Mutating an antibody Fv against a DUF2442 domain-containing protein

The target is a DUF2442 domain-containing protein from unclassified Spirochaetota, possibly represented here by a single domain.

Target sequence: MLKIKDIKWVNGYKIKVLFDGNNEKICDLSDFLEKGDFVELKDISLFKQFRNTGLSIEWPNELDLSSDTLFYIGN

Starting Fv: VH: EVQLQQSGPELVKPGASVKMSCKASGYTFTDYSMNWVKQSHGKSLEWIGRIIPKLGKAFYNQKFKGKATLTVDKSSRTAHMELRSLTSADSALYFCVRRFSSGTSPLRYWGQGTTVTVSS VL: DILLTQSPAILSVSPGERVSFSCRASQSVVLNLHWYQQRTNGSPRLVIKYASTLESGIPSRFSGSGSGTDFTLSINSVESEDIADYYCQQNFISPYTFGGGTKLEIK

Structure prediction before any mutation:
Amino acid sequence: MLKIKDIKWVNGYKIKVLFDGNNEKICDLSDFLEKGDFVELKDISLFKQFRNTGLSIEWPNELDLSSDTLFYIGN
Amino acid sequence: EVQLQQSGPELVKPGASVKMSCKASGYTFTDYSMNWVKQSHGKSLEWIGRIIPKLGKAFYNQKFKGKATLTVDKSSRTAHMELRSLTSADSALYFCVRRFSSGTSPLRYWGQGTTVTVSS
Amino acid sequence: DILLTQSPAILSVSPGERVSFSCRASQSVVLNLHWYQQRTNGSPRLVIKYASTLESGIPSRFSGSGSGTDFTLSINSVESEDIADYYCQQNFISPYTFGGGTKLEIK
């Protein structure tokens, strides 16, 4: 799995992910907000409380997306 | 080492409720949710939901809303699941399970299971 | 809900043979597909995580492959201790779901 060096909030439901090797991607997560427990992240204050686990992004409600998922969906 | 010890088997009548426990050791209890999984008659596995001890907040598979209630007792490092209005369809093996540590979610540490038998 | 379909329901093989277990998802789970072994009277045991990563303590004869919707678990030389039910599980989108299982038998 790809390592994540850093994750920053951009605006709305977009994050900027810096992977090992200086590869950087913008991930728009808005499509996830209609799926399962991800609907909880429509609360932008909760959305912004993500943390970098090194191999994933994770929120306080234990929702997560793997580094491979972020790489796949990012631009 | 992570260990999850579940309460013993339950023989109960239709219409009753049952509450089972899952005692955790070997990790910081509040750092991970506790998941619950139903296994019907040695066949399908179904995720019931999870509870986040730090928040006391549970997330349920819609199929189990109204059937299952998840709670925690942080002081005893114990998670509980209550099943209400029991029918024969609730007869199953029930596992508590904790996720893998990386914040990505394979269900890694399984309890031994609690058998619930609903009989007339 | 993301449906996981496992096939076949039963695999019956001789010791030393290679076997493959199939799991198909109704929509992409990217790599969030995991494989479990459950022996009679046992709890599920994680074998493969993230489609292809071998869990610590699992024999190297086990391997996993696939991404998106089509996934395979393989045992390259089956041993008697491998008699069990095998399940795939996705945790990409809740509710998290399991396949119906494949029983491995030794004839």

Its site combines acidic residues, including Asp37, Glu40, Glu62 and Asp64, with a helical surface bearing Phe32, Phe38 and Thr69. Numbering runs sequentially along each chain, without an antibody scheme. All structures and outcomes below are computed, not measured experimentally.

1. Heavy-chain Ser101→Arg alters a CDR-H3 residue with no stable target contact. Per the model, it probably impairs recognition. The arginine finds no partner either, so contacts do not explain the loss. The starting Fv remains the working design.

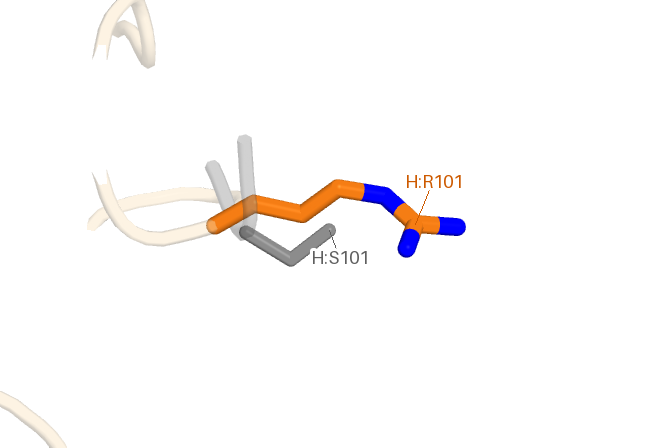
Heavy-chain Ser101→Arg, old side chain gray and new orange, with no target residue (blue in other close-ups) near enough to draw. Dashes in these pictures mark polar contacts in a single prediction; the text follows the consensus of the predictions, so the two can differ.

2. Light-chain Tyr50→Ile/Phe92→Tyr changes a CDR-L2 ring resting on target Met1 and a CDR-L3 ring against target Phe32 and Thr69. According to the prediction, the mutant is worse at holding the target. It cannot be placed reliably, and neither mutation can be blamed individually.

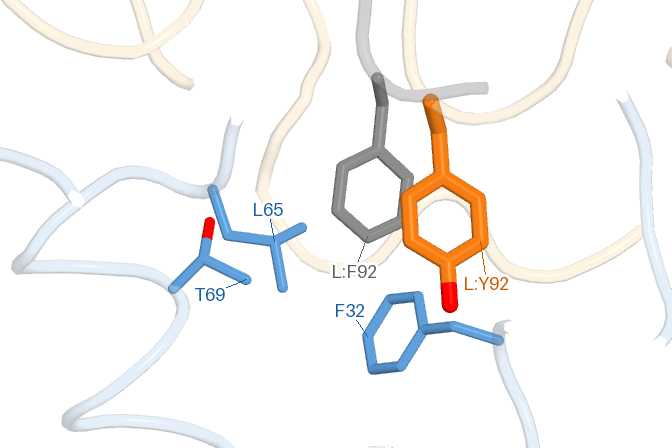
Light-chain Phe92→Tyr with target Phe32, Leu65 and Thr69.

3. Light-chain Phe92→Ile/Ser94→Asp replaces the same CDR-L3 ring and a serine that hydrogen-bonds to the backbone and side chain of target Asp37. The pair is predicted to be highly detrimental to binding. No dependable pose emerges, but repulsion between two aspartates and loss of aromatic packing are both plausible causes.

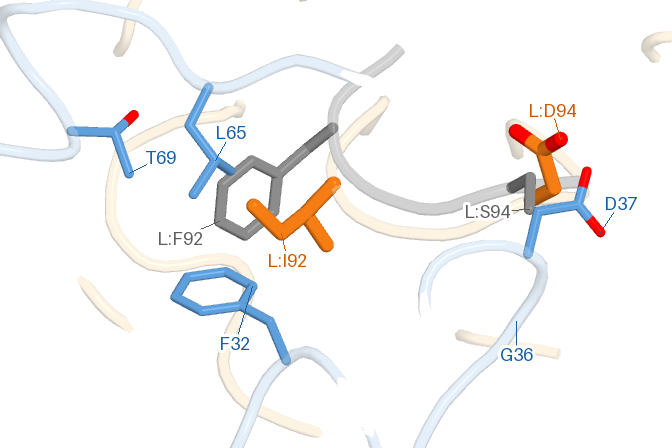
Light-chain Phe92→Ile/Ser94→Asp with target Phe32, Gly36, Asp37, Leu65 and Thr69.

4. Heavy-chain Ile52→Thr shortens a CDR-H2 side chain lying against target Asn61. The computed verdict is that binding worsens. Threonine touches target Glu62 instead, and this smaller, more polar residue probably cannot replace the packing that isoleucine supplies.

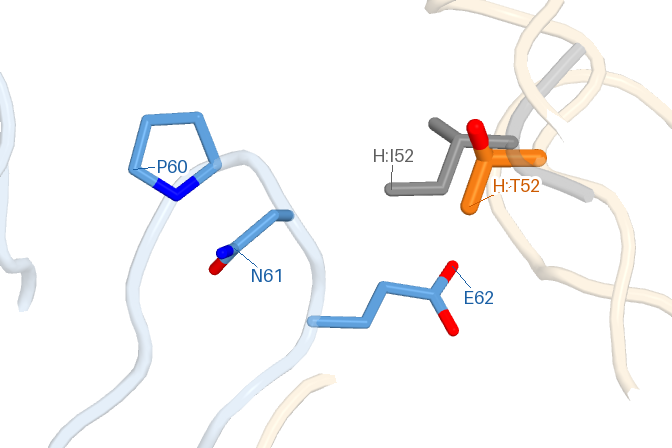
Heavy-chain Ile52→Thr with target Pro60, Asn61 and Glu62.

5. Light-chain Asn91→Gly removes a CDR-L3 side chain with no persistent target contact. Modelling places the mutant above the working design, which it replaces. Glycine makes no contact either, so any benefit is presumably indirect, perhaps through added freedom for the neighbouring loop residues.

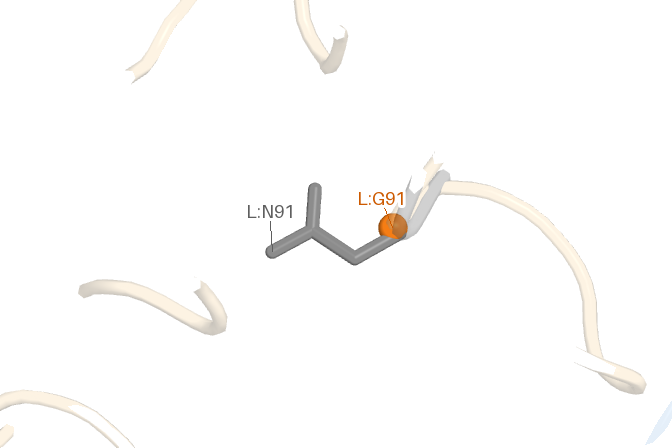
Light-chain Asn91→Gly, with no target residue close enough to show.

6. Heavy-chain Ser102→Gly trims a CDR-H3 residue that only grazes target Thr53. Per the model, it probably enhances recognition, and it is carried forward. The glycine backbone hydrogen-bonds to target Ser56, heavy-chain Thr104 bonds to the target Glu62 backbone, and heavy-chain Phe100 meets target Leu55. Heavy-chain Arg50 loses its links to target Asp37 and Asn61. Without the serine, the loop may settle well enough to outweigh such losses.

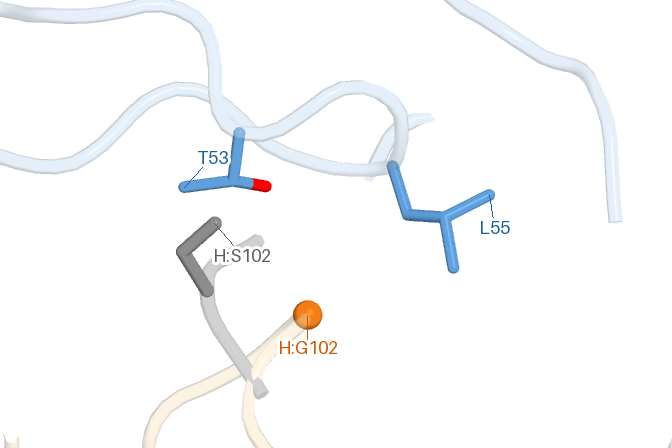
Heavy-chain Ser102→Gly with target Thr53 and Leu55, the old binder overlaid on the new pose.

7. Heavy-chain Tyr32→His/Ser101→Arg changes a CDR-H1 residue brushing target Glu62 and the non-contacting CDR-H3 serine. According to the prediction, the mutant holds the target less well. Histidine keeps the marginal contact, while arginine lies against target Thr53 and near target Arg51. Charge repulsion may contribute, although this mutant alone cannot separate the two mutations.

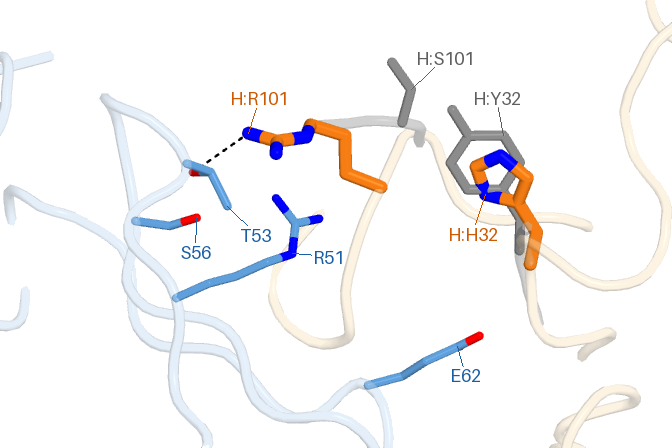
Heavy-chain Tyr32→His/Ser101→Arg with target Arg51, Thr53, Ser56 and Glu62, the old binder overlaid on the new pose.

8. Heavy-chain Ser101→Arg now replaces that non-contacting serine on its own. Applied to the working design, it is predicted to be strongly detrimental to binding, despite a new salt bridge to target Glu58. Heavy-chain Leu55 and Phe59 lose their packing against target Asn61, as in the preceding mutant, suggesting that arginine here disturbs the wider fit.

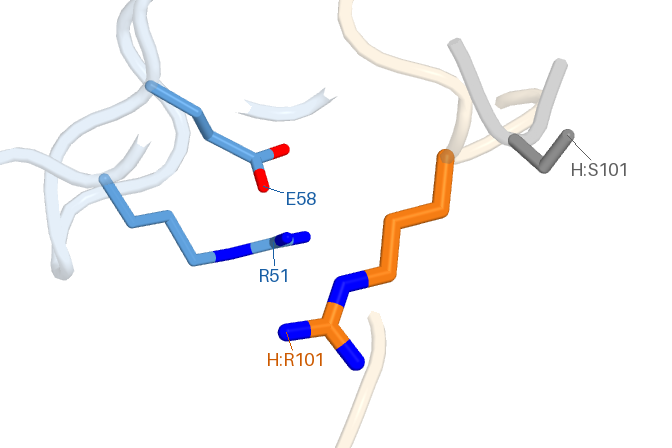
Heavy-chain Ser101→Arg with target Arg51 and Glu58.

9. Heavy-chain Gly103→Ala adds a methyl group where CDR-H3 skims target Ser56 and Asp64. The modelled verdict is weaker binding. Alanine packs against target Leu63 and makes backbone hydrogen bonds to target Glu62 and Asp64, but heavy-chain Arg99 loses its salt bridge to target Glu58. The rearrangement may cost more than it returns.

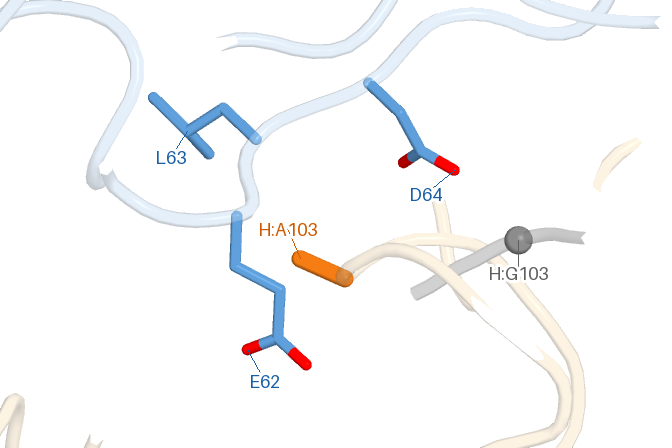
Heavy-chain Gly103→Ala with target Glu62, Leu63 and Asp64, the old binder overlaid on the new pose.

10. Heavy-chain Phe59→Gln/light-chain Asn32→Met replaces a CDR-H2 ring spanning target Asp37, Glu40 and Asn61 and a CDR-L1 amide hydrogen-bonded to target Thr69. The calculation places this mutant far below the working design. Glutamine bonds to target Asp37 and methionine meets target Phe32 and Leu65, but the pose shifts and heavy-chain Lys57 loses its salt bridge to target Glu40. Either mutation could drive the displacement.

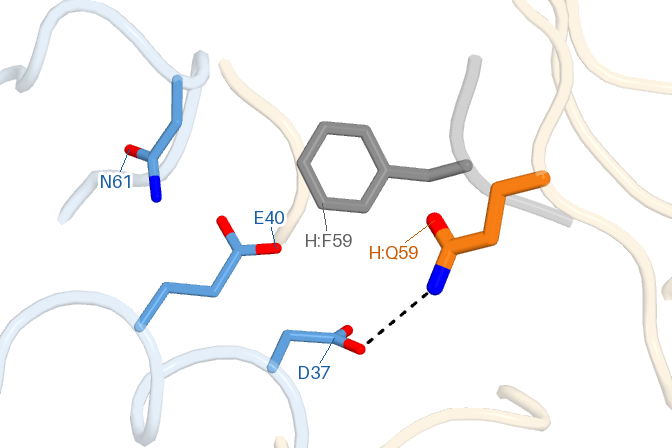
Heavy-chain Phe59→Gln with target Asp37, Glu40 and Asn61.

11. Heavy-chain Thr104→Ser removes a methyl group from a CDR-H3 residue hydrogen-bonded to target Glu62 and Asp64. Per the model, it probably leaves recognition intact, and the working design is unchanged. Serine preserves these bonds and adds another to Asp64, perhaps offsetting losses in CDR-H2.

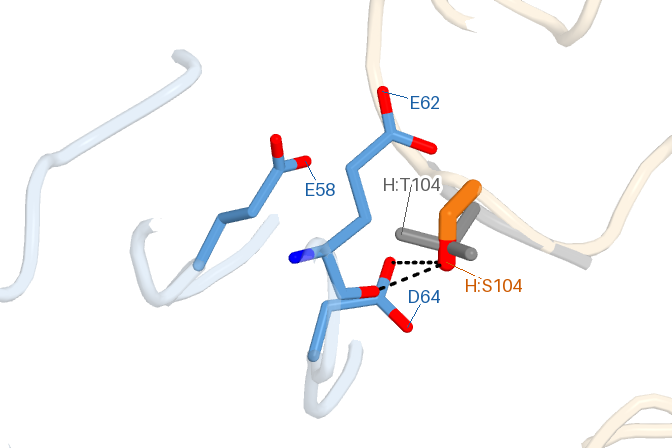
Heavy-chain Thr104→Ser with target Glu58, Glu62 and Asp64.

12. Heavy-chain Gly102→Lys/light-chain Leu31→Lys replaces the glycine bonded to target Ser56 and a CDR-L1 leucine against target Asp68. According to the prediction, the mutant is far better at holding the target, and it becomes the working design. Neither lysine forms a salt bridge: heavy-chain Lys102 sits near the like-charged target Arg51, and light-chain Lys31 scarcely reaches Asp68. However, the heavy-chain Gly103 backbone now bonds to target Ser56 and Glu58. Loop repositioning and broad attraction to an acidic site may both help, but neither mutation is tested alone.

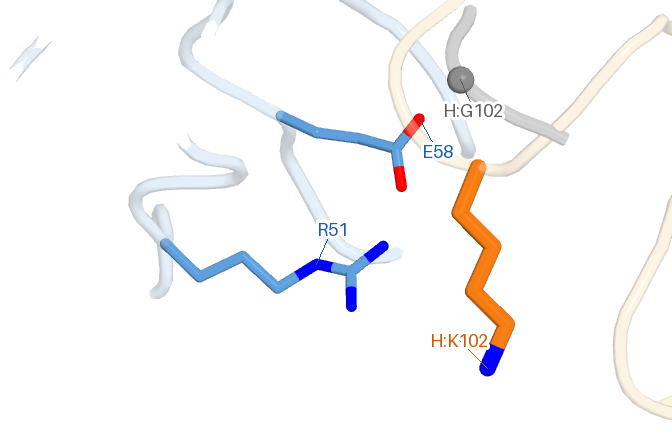
Heavy-chain Gly102→Lys with target Arg51 and Glu58, the old binder overlaid on the new pose.

13. Heavy-chain Arg99→Gly removes a CDR-H3 side chain that lies near target Arg51 and forms salt bridges with target Glu58 and Glu62. It is predicted to be severely detrimental to binding. The complex cannot be modelled with confidence, but pairing with the glutamates probably matters more than relieving the nearby repulsion.

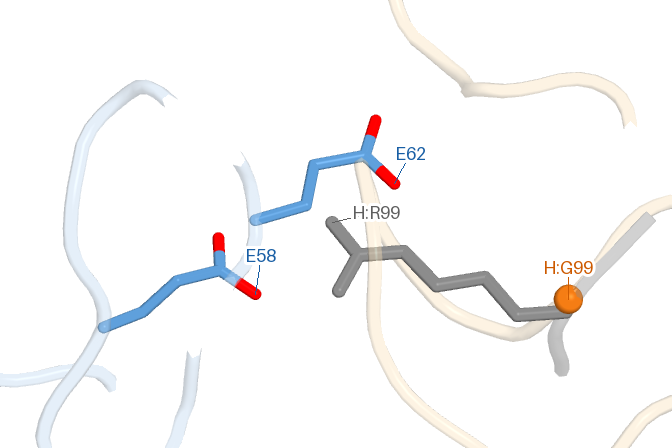
Heavy-chain Arg99→Gly with target Glu58 and Glu62, the mutant overlaid on the earlier pose.

14. Heavy-chain Ser33→Arg/Gly103→Asn enlarges a CDR-H1 serine hydrogen-bonded to target Glu62 and the glycine bonded to target Ser56 and Glu58. The computed verdict is much poorer binding. With no trustworthy pose, crowding at either closely apposed position remains only a possible explanation.

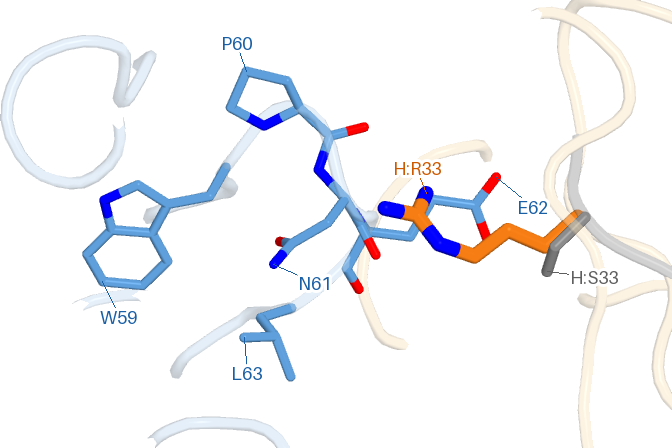
Heavy-chain Ser33→Arg with target Trp59 through Leu63, the mutant overlaid on the earlier pose.

15. Light-chain Phe92→His exchanges the ring against target Phe32 and Thr69. Modelling places it far below the working design. Histidine touches the same residues, yet light-chain Asn32 loses its bond to target Thr69 and light-chain Ile93 leaves target Phe38. This patch seems to prefer a nonpolar aromatic ring, consistent with the earlier mutants containing tyrosine or isoleucine here.

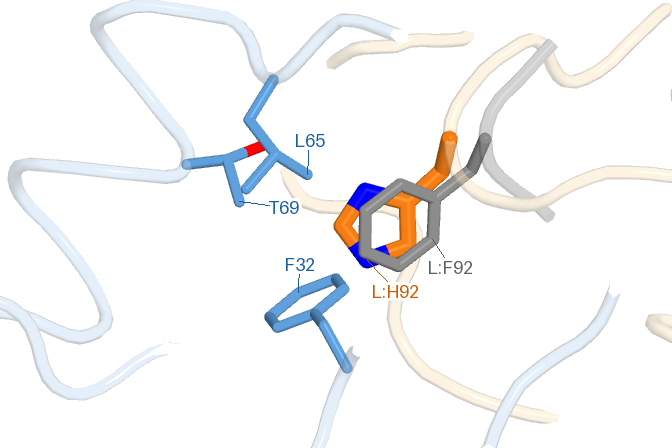
Light-chain Phe92→His with target Phe32, Leu65 and Thr69.

16. Heavy-chain Phe59→Tyr adds a hydroxyl to the ring across target Asp37, Glu40 and Asn61. Per the model, it probably impairs recognition greatly. Tyrosine hydrogen-bonds to Glu40 but no longer rests on Asn61. As with glutamine here, a polar bond may be poor compensation for lost packing.

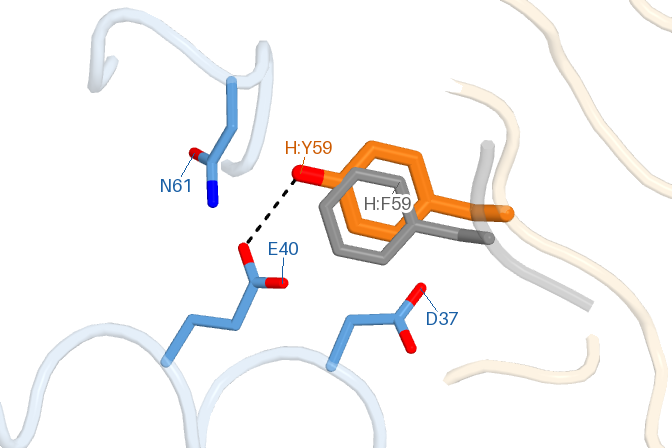
Heavy-chain Phe59→Tyr with target Asp37, Glu40 and Asn61.

The best design overall is mutant 12, which differs from the start by heavy-chain Ser102→Lys and light-chain Leu31→Lys/Asn91→Gly. It is predicted to bind far better than the starting Fv, with a confidently modelled interface.

Final Fv: VH: EVQLQQSGPELVKPGASVKMSCKASGYTFTDYSMNWVKQSHGKSLEWIGRIIPKLGKAFYNQKFKGKATLTVDKSSRTAHMELRSLTSADSALYFCVRRFSKGTSPLRYWGQGTTVTVSS VL: DILLTQSPAILSVSPGERVSFSCRASQSVVKNLHWYQQRTNGSPRLVIKYASTLESGIPSRFSGSGSGTDFTLSINSVESEDIADYYCQQGFISPYTFGGGTKLEIK

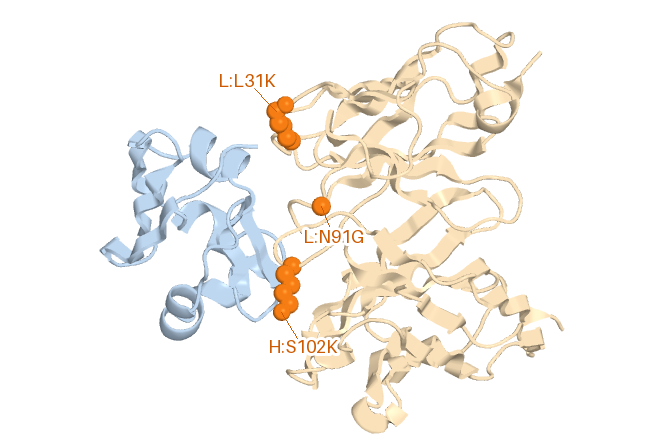
The final complex, target pale blue and binder pale orange, with side chains differing from the start as orange spheres.

The predictions favor a binder that meets the target's acids with positive or hydrogen-bonding side chains: heavy-chain Arg99 at target Glu58 and Glu62, heavy-chain Lys57 at Glu40, heavy-chain Ser33 at Glu62 and light-chain Ser94 at Asp37. They also favor nonpolar packing from heavy-chain Ile52 and Phe59 around target Asn61, and from light-chain Phe92 and Ile93 around target Phe32. Glycine suits heavy-chain 103 and light-chain 91, while lysines at heavy-chain 102 and light-chain 31 are supported only as a pair. Heavy-chain 104 accepts threonine or serine.

They disfavor arginine at heavy-chain 101, removal of the heavy-chain Arg99 side chain, and more polar replacements for heavy-chain Ile52, heavy-chain Phe59 or light-chain Phe92. In these models, a new hydrogen bond or salt bridge is no guarantee of improvement when the surrounding contacts give way.